A protein surface that mixes exposed aromatic rings with charged side chains poses a double problem for a binder: it must cover the greasy parts without stranding the charges. The target here is a TumE family protein of a toxin-antitoxin system from Spirosoma, and the sequence shown may be only one domain of it. The site studied joins several strands to neighbouring loops. The strands offer K2, Y14, N16, K25, Y26, A27 and R40, while the loops offer D35, W37, H46, F47, G63 and E65. So positive charge, negative charge, aromatic rings and exposed backbone all lie within reach of one small binder.

Target sequence: MKLRIEFIDESVLYTNEYITSTIRKYAFQWQTASDSWLVRWDNVPHFPKIASFPHHRHDYRTGQEVVTDSFDVVLIDVLIYIGDQLQKA

The binder is a nanobody, a single antibody domain that recognises its target mainly through three loops, CDR1, CDR2 and CDR3. Its residues are numbered sequentially along the chain.

Starting binder sequence: QVQLVESGGGLVQAGGSLRLSCAASRSLSDIFNVGWYRQAPGKQRELVADITKSGSTNYADSVKGRFTIARDNAKNTAYLQMNSLKPEDTAVYYCNALPSRDPLDELWGQGTQVTVSS

This is the structural model for those sequences.
């Protein structure tokens, strides 16, 4: 399932989820209208030291990527997070 | 299917330089973002530098002023110029690319070892 979701500040979320009977693979990419990355959630298994492995979250907003724990998020979790961030801005 | 091939790693003395290359099997002009990550033994993989399709760059604080990322769309190649290398730069370096706005299309190379001796 691929979606493009635009927010009131013109930022965009690109989504894809791939689901079979045995595997869920997802990525959620939040970025500016000019393609600068803000936050990404995914479960691609490249960060084995994260406690929530394979699930993790990338935060690019400070100019230095921070990779942290993330639970197995679905779209609504991500939308709630972004909505909260936009209210604080 | 896009493939990424890294090259340019090796052994170098502290203070030296290396240039890493990431060759894409298809046009870079279609690739939204290219990045370099590194992973030292026992440590988490970390972003070193990235460059967008429009040419905007970002660097980890630990490499600012020493490393330069560039992309050459005509040669389908991205570069990481690494100057003033330090022993703490020792790691496997991975090329990463996002070839479209589909966030599941993210690609990784196999990695190239960089070893900086003191």
């Amino acid at each position: 399932m691929k979606l493009r979701i635009e927010f009131i500040d013109e930022s965009v979320l690109y989504t894809n989820e791939y689901i079979t009977s045995t595997i869920r693979k997802y990525a959620f990419q939040w970025q500016t209208a000019s393609d600068s990355w803000l936050v990404r959630w995914d479960n691609v298994p490249h960060f084995p030291k994260i406690a929530s492995f394979p699930h993790h979250r990338h935060d690019y907003r400070t100019g230095q990527e921070v990779v942290t724990d993330s639970f197995d998020v679905v779209l609504i979790d991500v939308l709630i997070y972004i909505g909260d961030q936009l209210q604080k801005a | 299917q896009v493939q990424l091939v890294e090259s340019g790693g090796g052994l170098v003395q502290a203070g030296g330089s290396l240039r890493l290359s990431c060759a894409a099997s298809r046009s870079l002009s279609d690739i939204f973002n290219v990045g370099w990550y590194r992973q030292a033994p026992g440590k988490q993989r970390e972003l070193v530098a990235d460059i967008t399709k429009s040419g905007s760059t970002n660097y980890a604080d630990s490499v600012k002023g020493r490393f330069t990322i560039a992309r050459d769309n005509a040669k389908n190649t991205a570069y990481l110029q690494m100057n003033s290398l330090k022993p703490e730069d020792t790691a496997v370096y991975y090329c990463n690319a996002l070839p479209s706005r589909d966030p599941l299309d993210e690609l990784w190379g196999q990695g190239t070892q960089v070893t900086v001796s003191s």

The structures and the binding outcomes below are all computer estimates; none has been measured. Each variant is compared with the running best, the design that holds the lead at that moment, which at the outset is the starting binder.

Consider the substitution L104I. The binder's L104 lies in CDR3 and packs against the target's N16, E17, Y26 and A27, a patch made largely of strand residues. Isoleucine is also nonpolar and has the same number of atoms, but it branches closer to the backbone. Does the binder bind the target better with L104I?

Prediction: No, much worse. The running best is unchanged. The model of I104 is not settled enough to read any contacts from it. Since greasiness and size are nearly the same, the likely issue is side-chain shape.

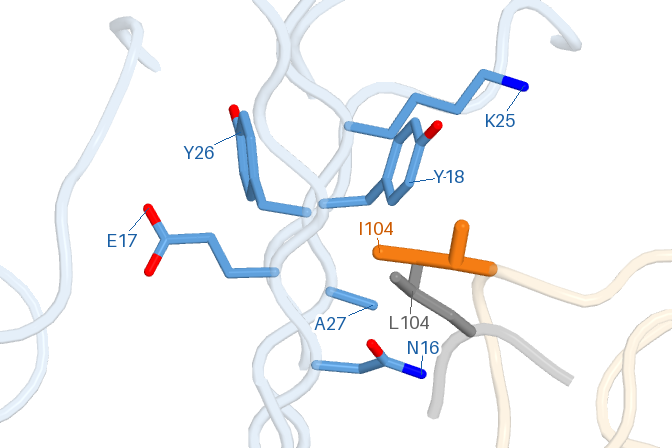
L104I beside the target's N16, E17, Y18, K25, Y26 and A27, with the old side chain in gray, the new one in orange and the target in blue. Here and below, any dashes link polar atoms that lie close in one sampled model; the description keeps to bonds found in a majority of the models.

Now take N33A. The binder's N33 is in CDR1 and packs against W37, a large aromatic residue on a target loop. Alanine keeps only a single carbon of the side chain. Could you describe how the N33A variant fares against the target compared with the running best?

Prediction: It fares far worse, and N33 stays. No dependable placement emerges for A33, so its contacts cannot be listed. A plausible reason is size: alanine has little surface to lay against a broad tryptophan ring.

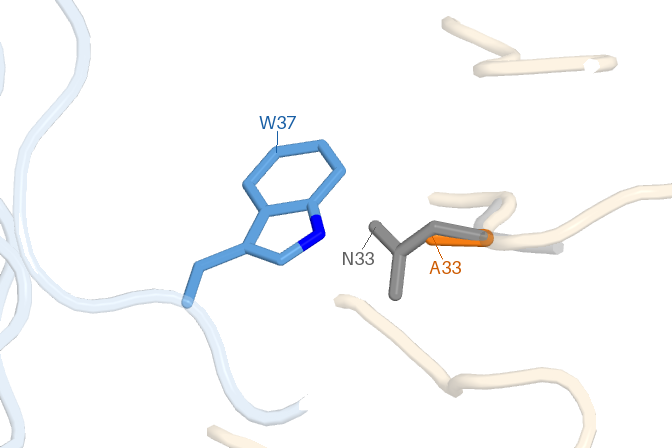
N33A beside the target's W37, with the variant laid onto the earlier design's pose.

The substitution T52K is in CDR2. The binder's T52 makes only marginal contact with the target's D35. Lysine is longer and positively charged, and D35 is negative. Would you say the T52K variant is a gain or a loss for binding?

Prediction: Seemingly a loss, and a clear one, so T52 is kept. The position of K52 is not modelled with confidence, and the contacts do not explain the result. What can be said is that opposite charge nearby is not, by itself, enough to make a substitution pay.

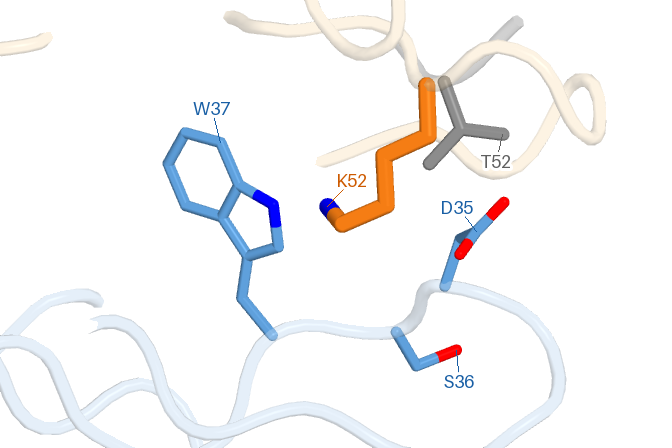
T52K beside the target's D35, S36 and W37.

L104M returns to the CDR3 position that packs on the target's N16, E17, Y26 and A27. Methionine is nonpolar like leucine, but its side chain is longer and unbranched. Can you tell whether binding to the target gets worse or better with the L104M variant?

Prediction: Worse, most likely, and by a wide margin. L104 remains in the running best. Once again the model gives no trustworthy view of the new side chain. As the replacement is still nonpolar, the inference is that this patch responds to shape as well as greasiness.

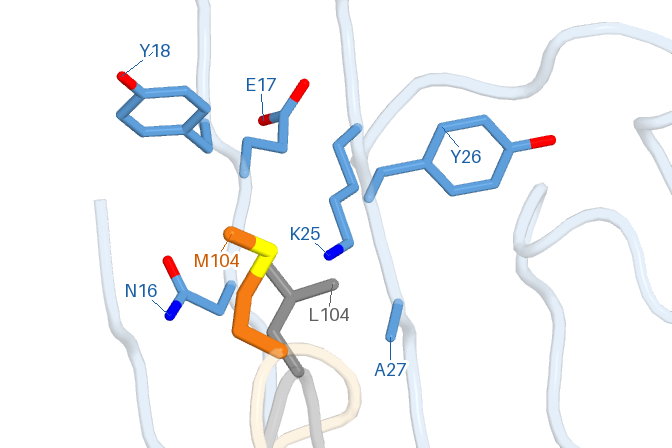
L104M beside the target's N16, E17, Y18, K25, Y26 and A27, with the variant laid onto the earlier design's pose.

N33H places histidine at the CDR1 position where N33 packs against the target's W37. Histidine is somewhat larger than asparagine and carries an aromatic ring, while remaining polar. In what direction, if any, would N33H move binding to the target?

Prediction: Upward. This variant becomes the running best, so later substitutions are made on a binder carrying H33. H33 still packs on W37, and a ring facing a ring is a reasonable explanation for the gain. The improvement comes despite losses elsewhere: the binder's Y37 no longer contacts the target's E65, and R45 no longer packs on F47.

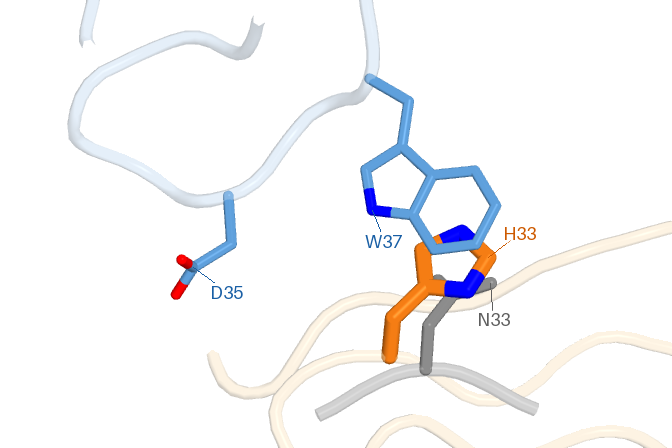
N33H beside the target's D35 and W37.

D102E concerns a charged residue in CDR3. The binder's D102 forms a salt bridge with the target's K2, hydrogen-bonds to N16 and packs against both. Glutamate keeps the negative charge but is one carbon longer. Does the binder bind the target better with D102E?

Prediction: No, much worse, and D102 is retained. E102 makes only slight contact with N16, and its link to K2 is gone. The whole pose shifts, and the binder's G42 and Q44 lose contacts with the target's K49 and F47. Because the charge is unchanged, the extra length is the likely culprit.

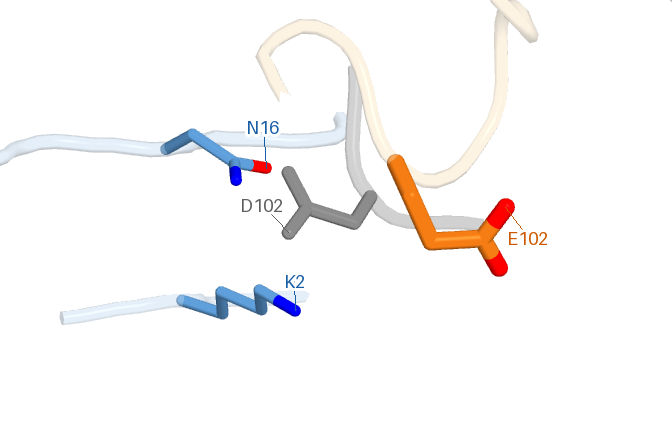
D102E beside the target's K2 and N16.

With L104F, the question is whether an aromatic ring can replace leucine in CDR3. In the running best, L104 packs on the target's N16, K25, Y26 and A27. Phenylalanine is nonpolar but bulkier and flat. How does the L104F variant fare against the target compared with the running best?

Prediction: It fares far worse, so leucine stays. F104 has no reliably modelled position. A likely reason is that the bulkier ring does not suit the space leucine fills, even though the target has an aromatic neighbour there in Y26.

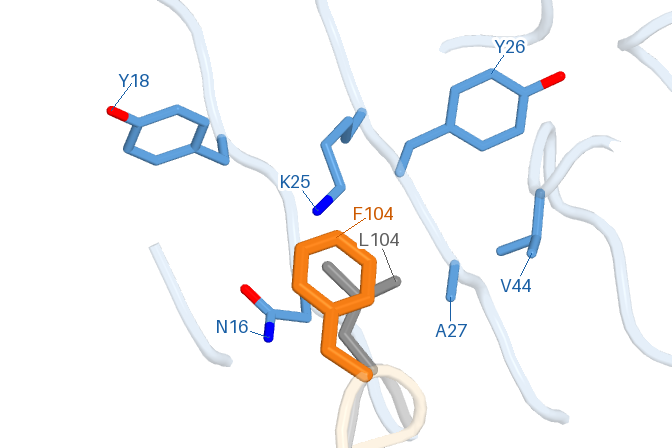
L104F beside the target's N16, Y18, K25, Y26, A27 and V44.

S56V changes a CDR2 residue that has no lasting contact with the target. Serine is small and polar; valine is a little larger and nonpolar. Would you call the S56V variant a gain or a loss for binding?

Prediction: Seemingly a gain. The running best now carries V56 alongside H33. Yet the model offers little to account for it: V56 only grazes the target's S34 and S36, while the binder's Q44 loses its packing on K49 and W108 loses its packing on H46. The contacts leave the cause open.

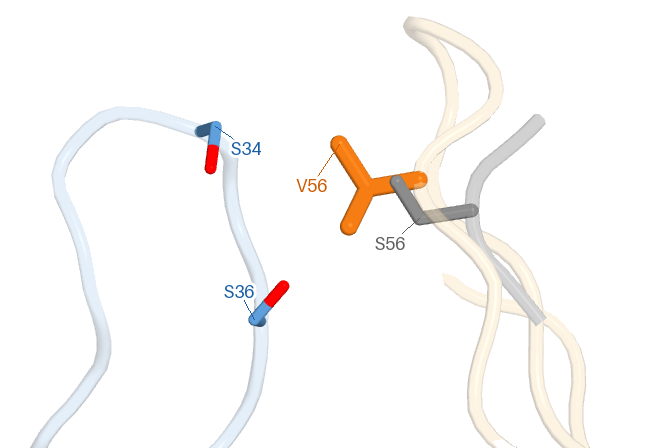
S56V beside the target's S34 and S36.

E106D swaps one acid for another in CDR3. The binder's E106 forms a salt bridge with R40, a positively charged residue on a target strand. Aspartate has the same charge on a side chain one carbon shorter. Does binding to the target get worse or better with the E106D variant?

Prediction: Worse, most likely, and by a large amount. E106 is kept. The model cannot place D106 confidently. With the charge conserved, reach is the natural suspect: the shorter acid may fall short of R40.

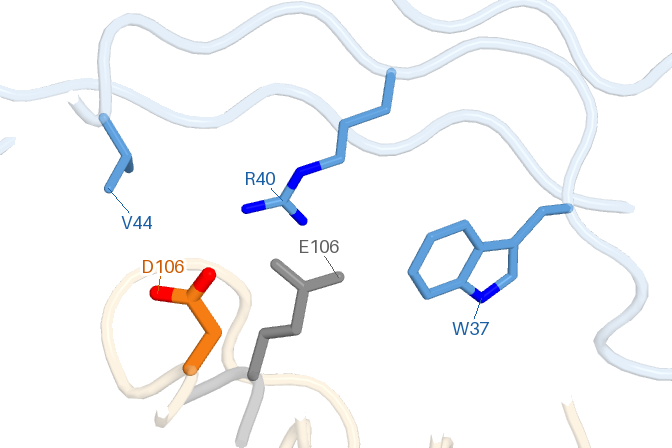
E106D beside the target's W37, R40 and V44.

L98Y is another CDR3 substitution. The binder's L98 packs against the target's W37, the same tryptophan that H33 touches. Tyrosine replaces a greasy branched chain with a larger aromatic ring bearing a hydroxyl group. In what direction, if any, would L98Y move binding to the target?

Prediction: Upward, and Y98 joins H33 and V56 in the running best. Y98 still packs on W37, and the binder's E106 gains a hydrogen bond to the target's H46. The added aromatic surface against W37 probably helps, though the new bond at E106 may contribute too.

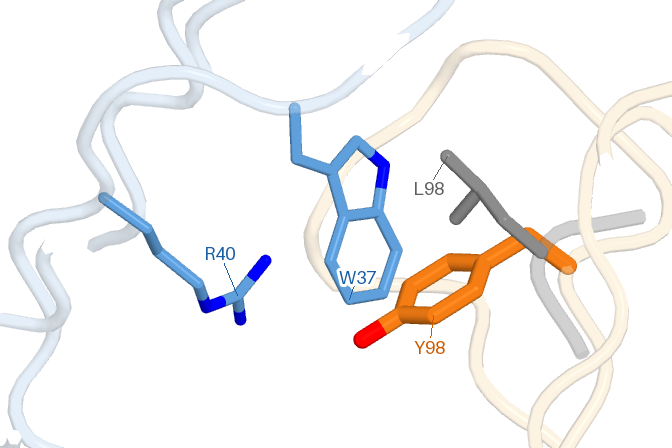
L98Y beside the target's W37 and R40.

H33N puts asparagine back at the CDR1 position, now in a binder that also carries V56 and Y98. The binder's H33 packs on the target's W37. Does the binder bind the target better with H33N?

Prediction: No, much worse. Histidine stays. N33 is not placed with confidence, so there are no new contacts to compare. The result agrees with the earlier exchange at this position, and the loss of an aromatic partner for W37 is a reasonable explanation.

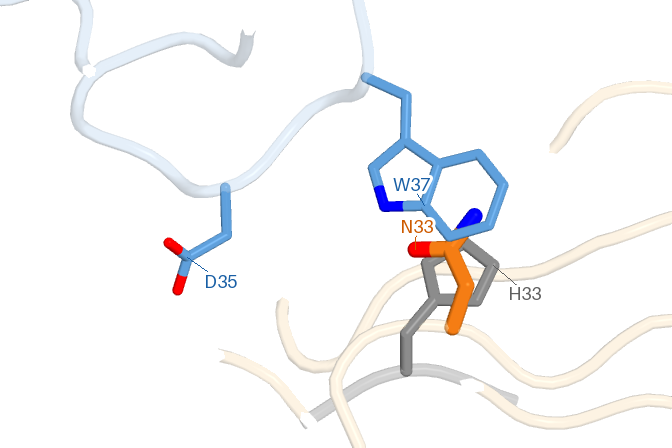
H33N beside the target's D35 and W37.

N58G strips a side chain from CDR2. The side chain of the binder's N58 hydrogen-bonds to the backbone of the target's G63, a loop residue, and also packs on it. Glycine has no side chain beyond hydrogen. How does the N58G variant compare with the running best against the target?

Prediction: It fares far worse, and N58 remains. The model of G58 is too uncertain to show what replaces the old contacts. The simplest inference is that glycine has no polar group with which to make the side-chain bond to G63.

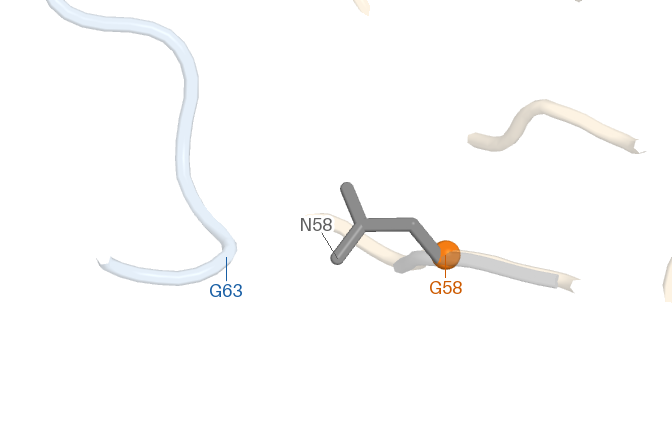
N58G beside the target's G63, with the variant laid onto the earlier design's pose.

D102G revisits the acid that pairs with the target's K2 and hydrogen-bonds to N16. Where glutamate lengthened the side chain, glycine removes it, charge included. Is the D102G variant a gain or a loss for binding, in your view?

Prediction: Seemingly a loss, and a large one. D102 stays in place. No confident arrangement is found for G102. Glycine cannot supply the negative charge that K2 meets, which is probably a major part of the loss.

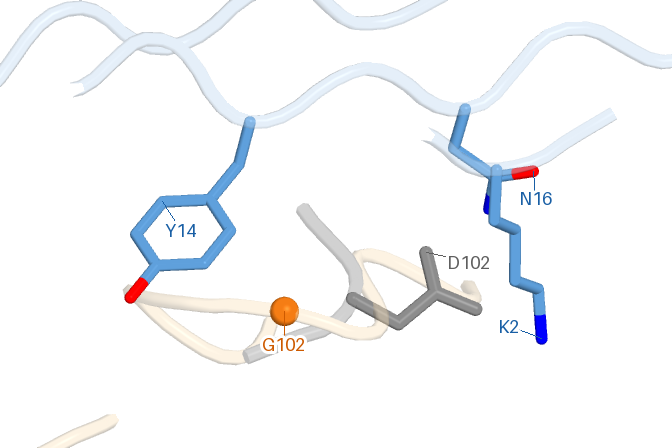
D102G beside the target's K2, Y14 and N16.

Y98V tests the CDR3 tyrosine that packs on the target's W37. Valine is nonpolar but much smaller, with no ring. Does binding to the target get worse or better with the Y98V variant?

Prediction: Worse, most likely, and markedly so. The running best keeps Y98. V98 has no well-determined position in the model. Valine offers far less surface than tyrosine and no aromatic character, and either could weaken the match to W37.

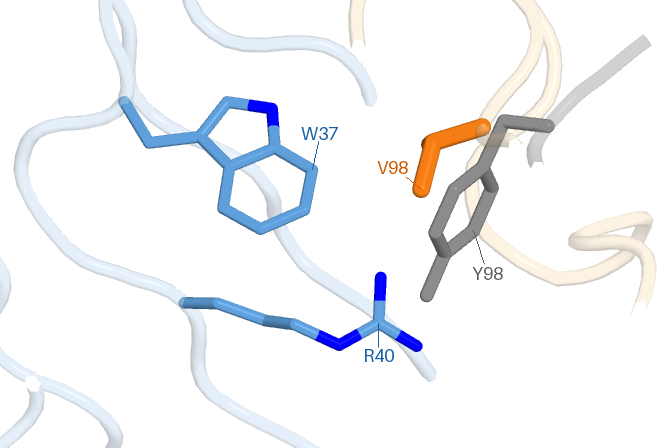
Y98V beside the target's W37 and R40.

P103V lies between D102 and L104 in CDR3. The binder's P103 packs on the target's Y14, T15, N16, A27 and Q29, and its backbone hydrogen-bonds to R40. Valine is similar in size and also nonpolar, but lacks proline's ring. Which way, if any, would P103V move binding to the target?

Prediction: Sharply downward, so proline is retained. The modelled position of V103 is not dependable. Since size and polarity change little, proline's particular shape may matter, but the contacts do not establish this.

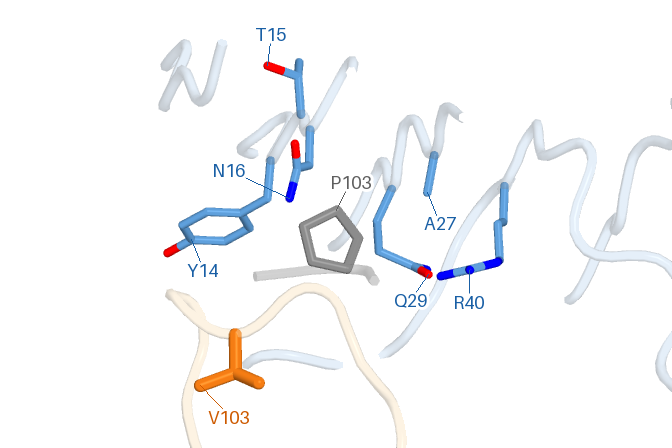
P103V beside the target's Y14, T15, N16, A27, Q29 and R40, with the variant laid onto the earlier design's pose.

D50L replaces an acid in CDR2 with a nonpolar residue. The binder's D50 has only a slight contact with the target's W37, so a greasy side chain might look like a natural partner for that ring. Does the binder bind the target better with D50L?

Prediction: No, much worse, and D50 is kept. L50 makes no lasting contact with the target at all. The pose shifts, and two CDR2 neighbours lose their packing: T52 on D35 and N58 on G63. The loss seems tied to this wider disturbance rather than to D50's own small contact, though why the pose moves is not clear.

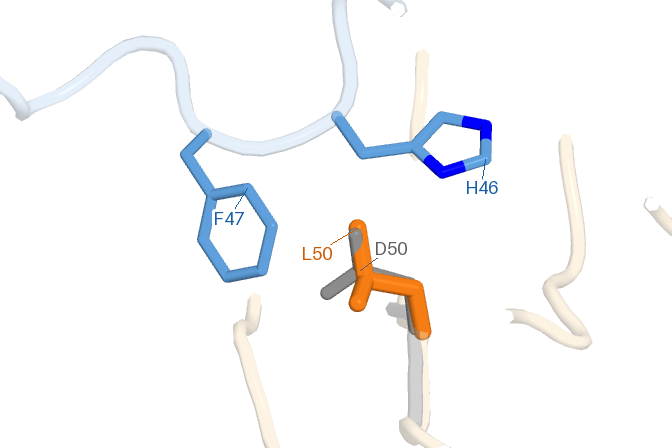
D50L beside the target's H46 and F47, with the old binder laid onto the new pose.

The overall best is therefore the starting binder with N33H/S56V/L98Y, predicted to bind far better than the starting binder itself.

Final binder sequence: QVQLVESGGGLVQAGGSLRLSCAASRSLSDIFHVGWYRQAPGKQRELVADITKSGVTNYADSVKGRFTIARDNAKNTAYLQMNSLKPEDTAVYYCNAYPSRDPLDELWGQGTQVTVSS

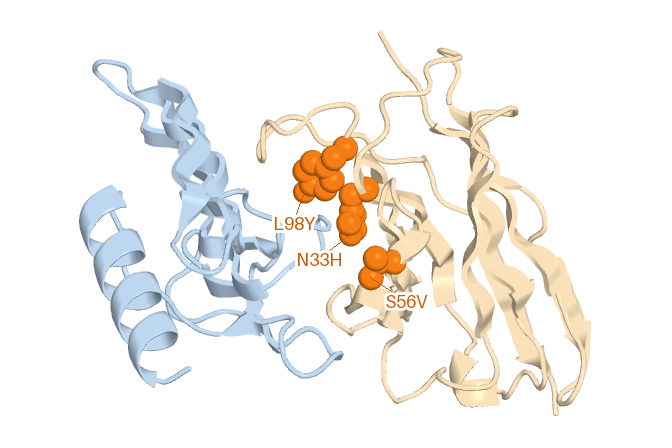
The whole final complex, with the target in pale blue, the binder in pale orange and the side chains that differ from the start as orange spheres.

What, then, does this target want from a binder? The predictions favor aromatic side chains facing W37: histidine at 33 over asparagine or alanine, and tyrosine at 98 over leucine or valine. For the strand patch around N16, Y26 and A27, they favor leucine at 104; isoleucine, methionine and phenylalanine all fare much worse, so a nonpolar residue of the wrong shape is not a safe substitute. P103 beside it is also best left alone.

Charged positions call for the right length as well as the right sign. Aspartate at 102 suits K2 and N16, where glutamate and glycine both fail in the predictions. Glutamate at 106 is favored over aspartate; it meets R40 in earlier models and H46 in the final one. In CDR2, N58 should keep its side-chain bond to the backbone of G63, and D50 is worth preserving even though its direct contact is small. Lysine at 52 is disfavored despite the nearby D35. Valine at 56 is favored over serine, for reasons the contacts leave unclear.

Other modelled contacts, such as R101 with Y14 and D35, or L47 with Y60 and E65, look useful but were never tested by substitution. The predictions favor keeping the well-matched CDR3 contacts intact, adding aromatic surface toward W37, and avoiding swaps justified only by similar charge or similar greasiness.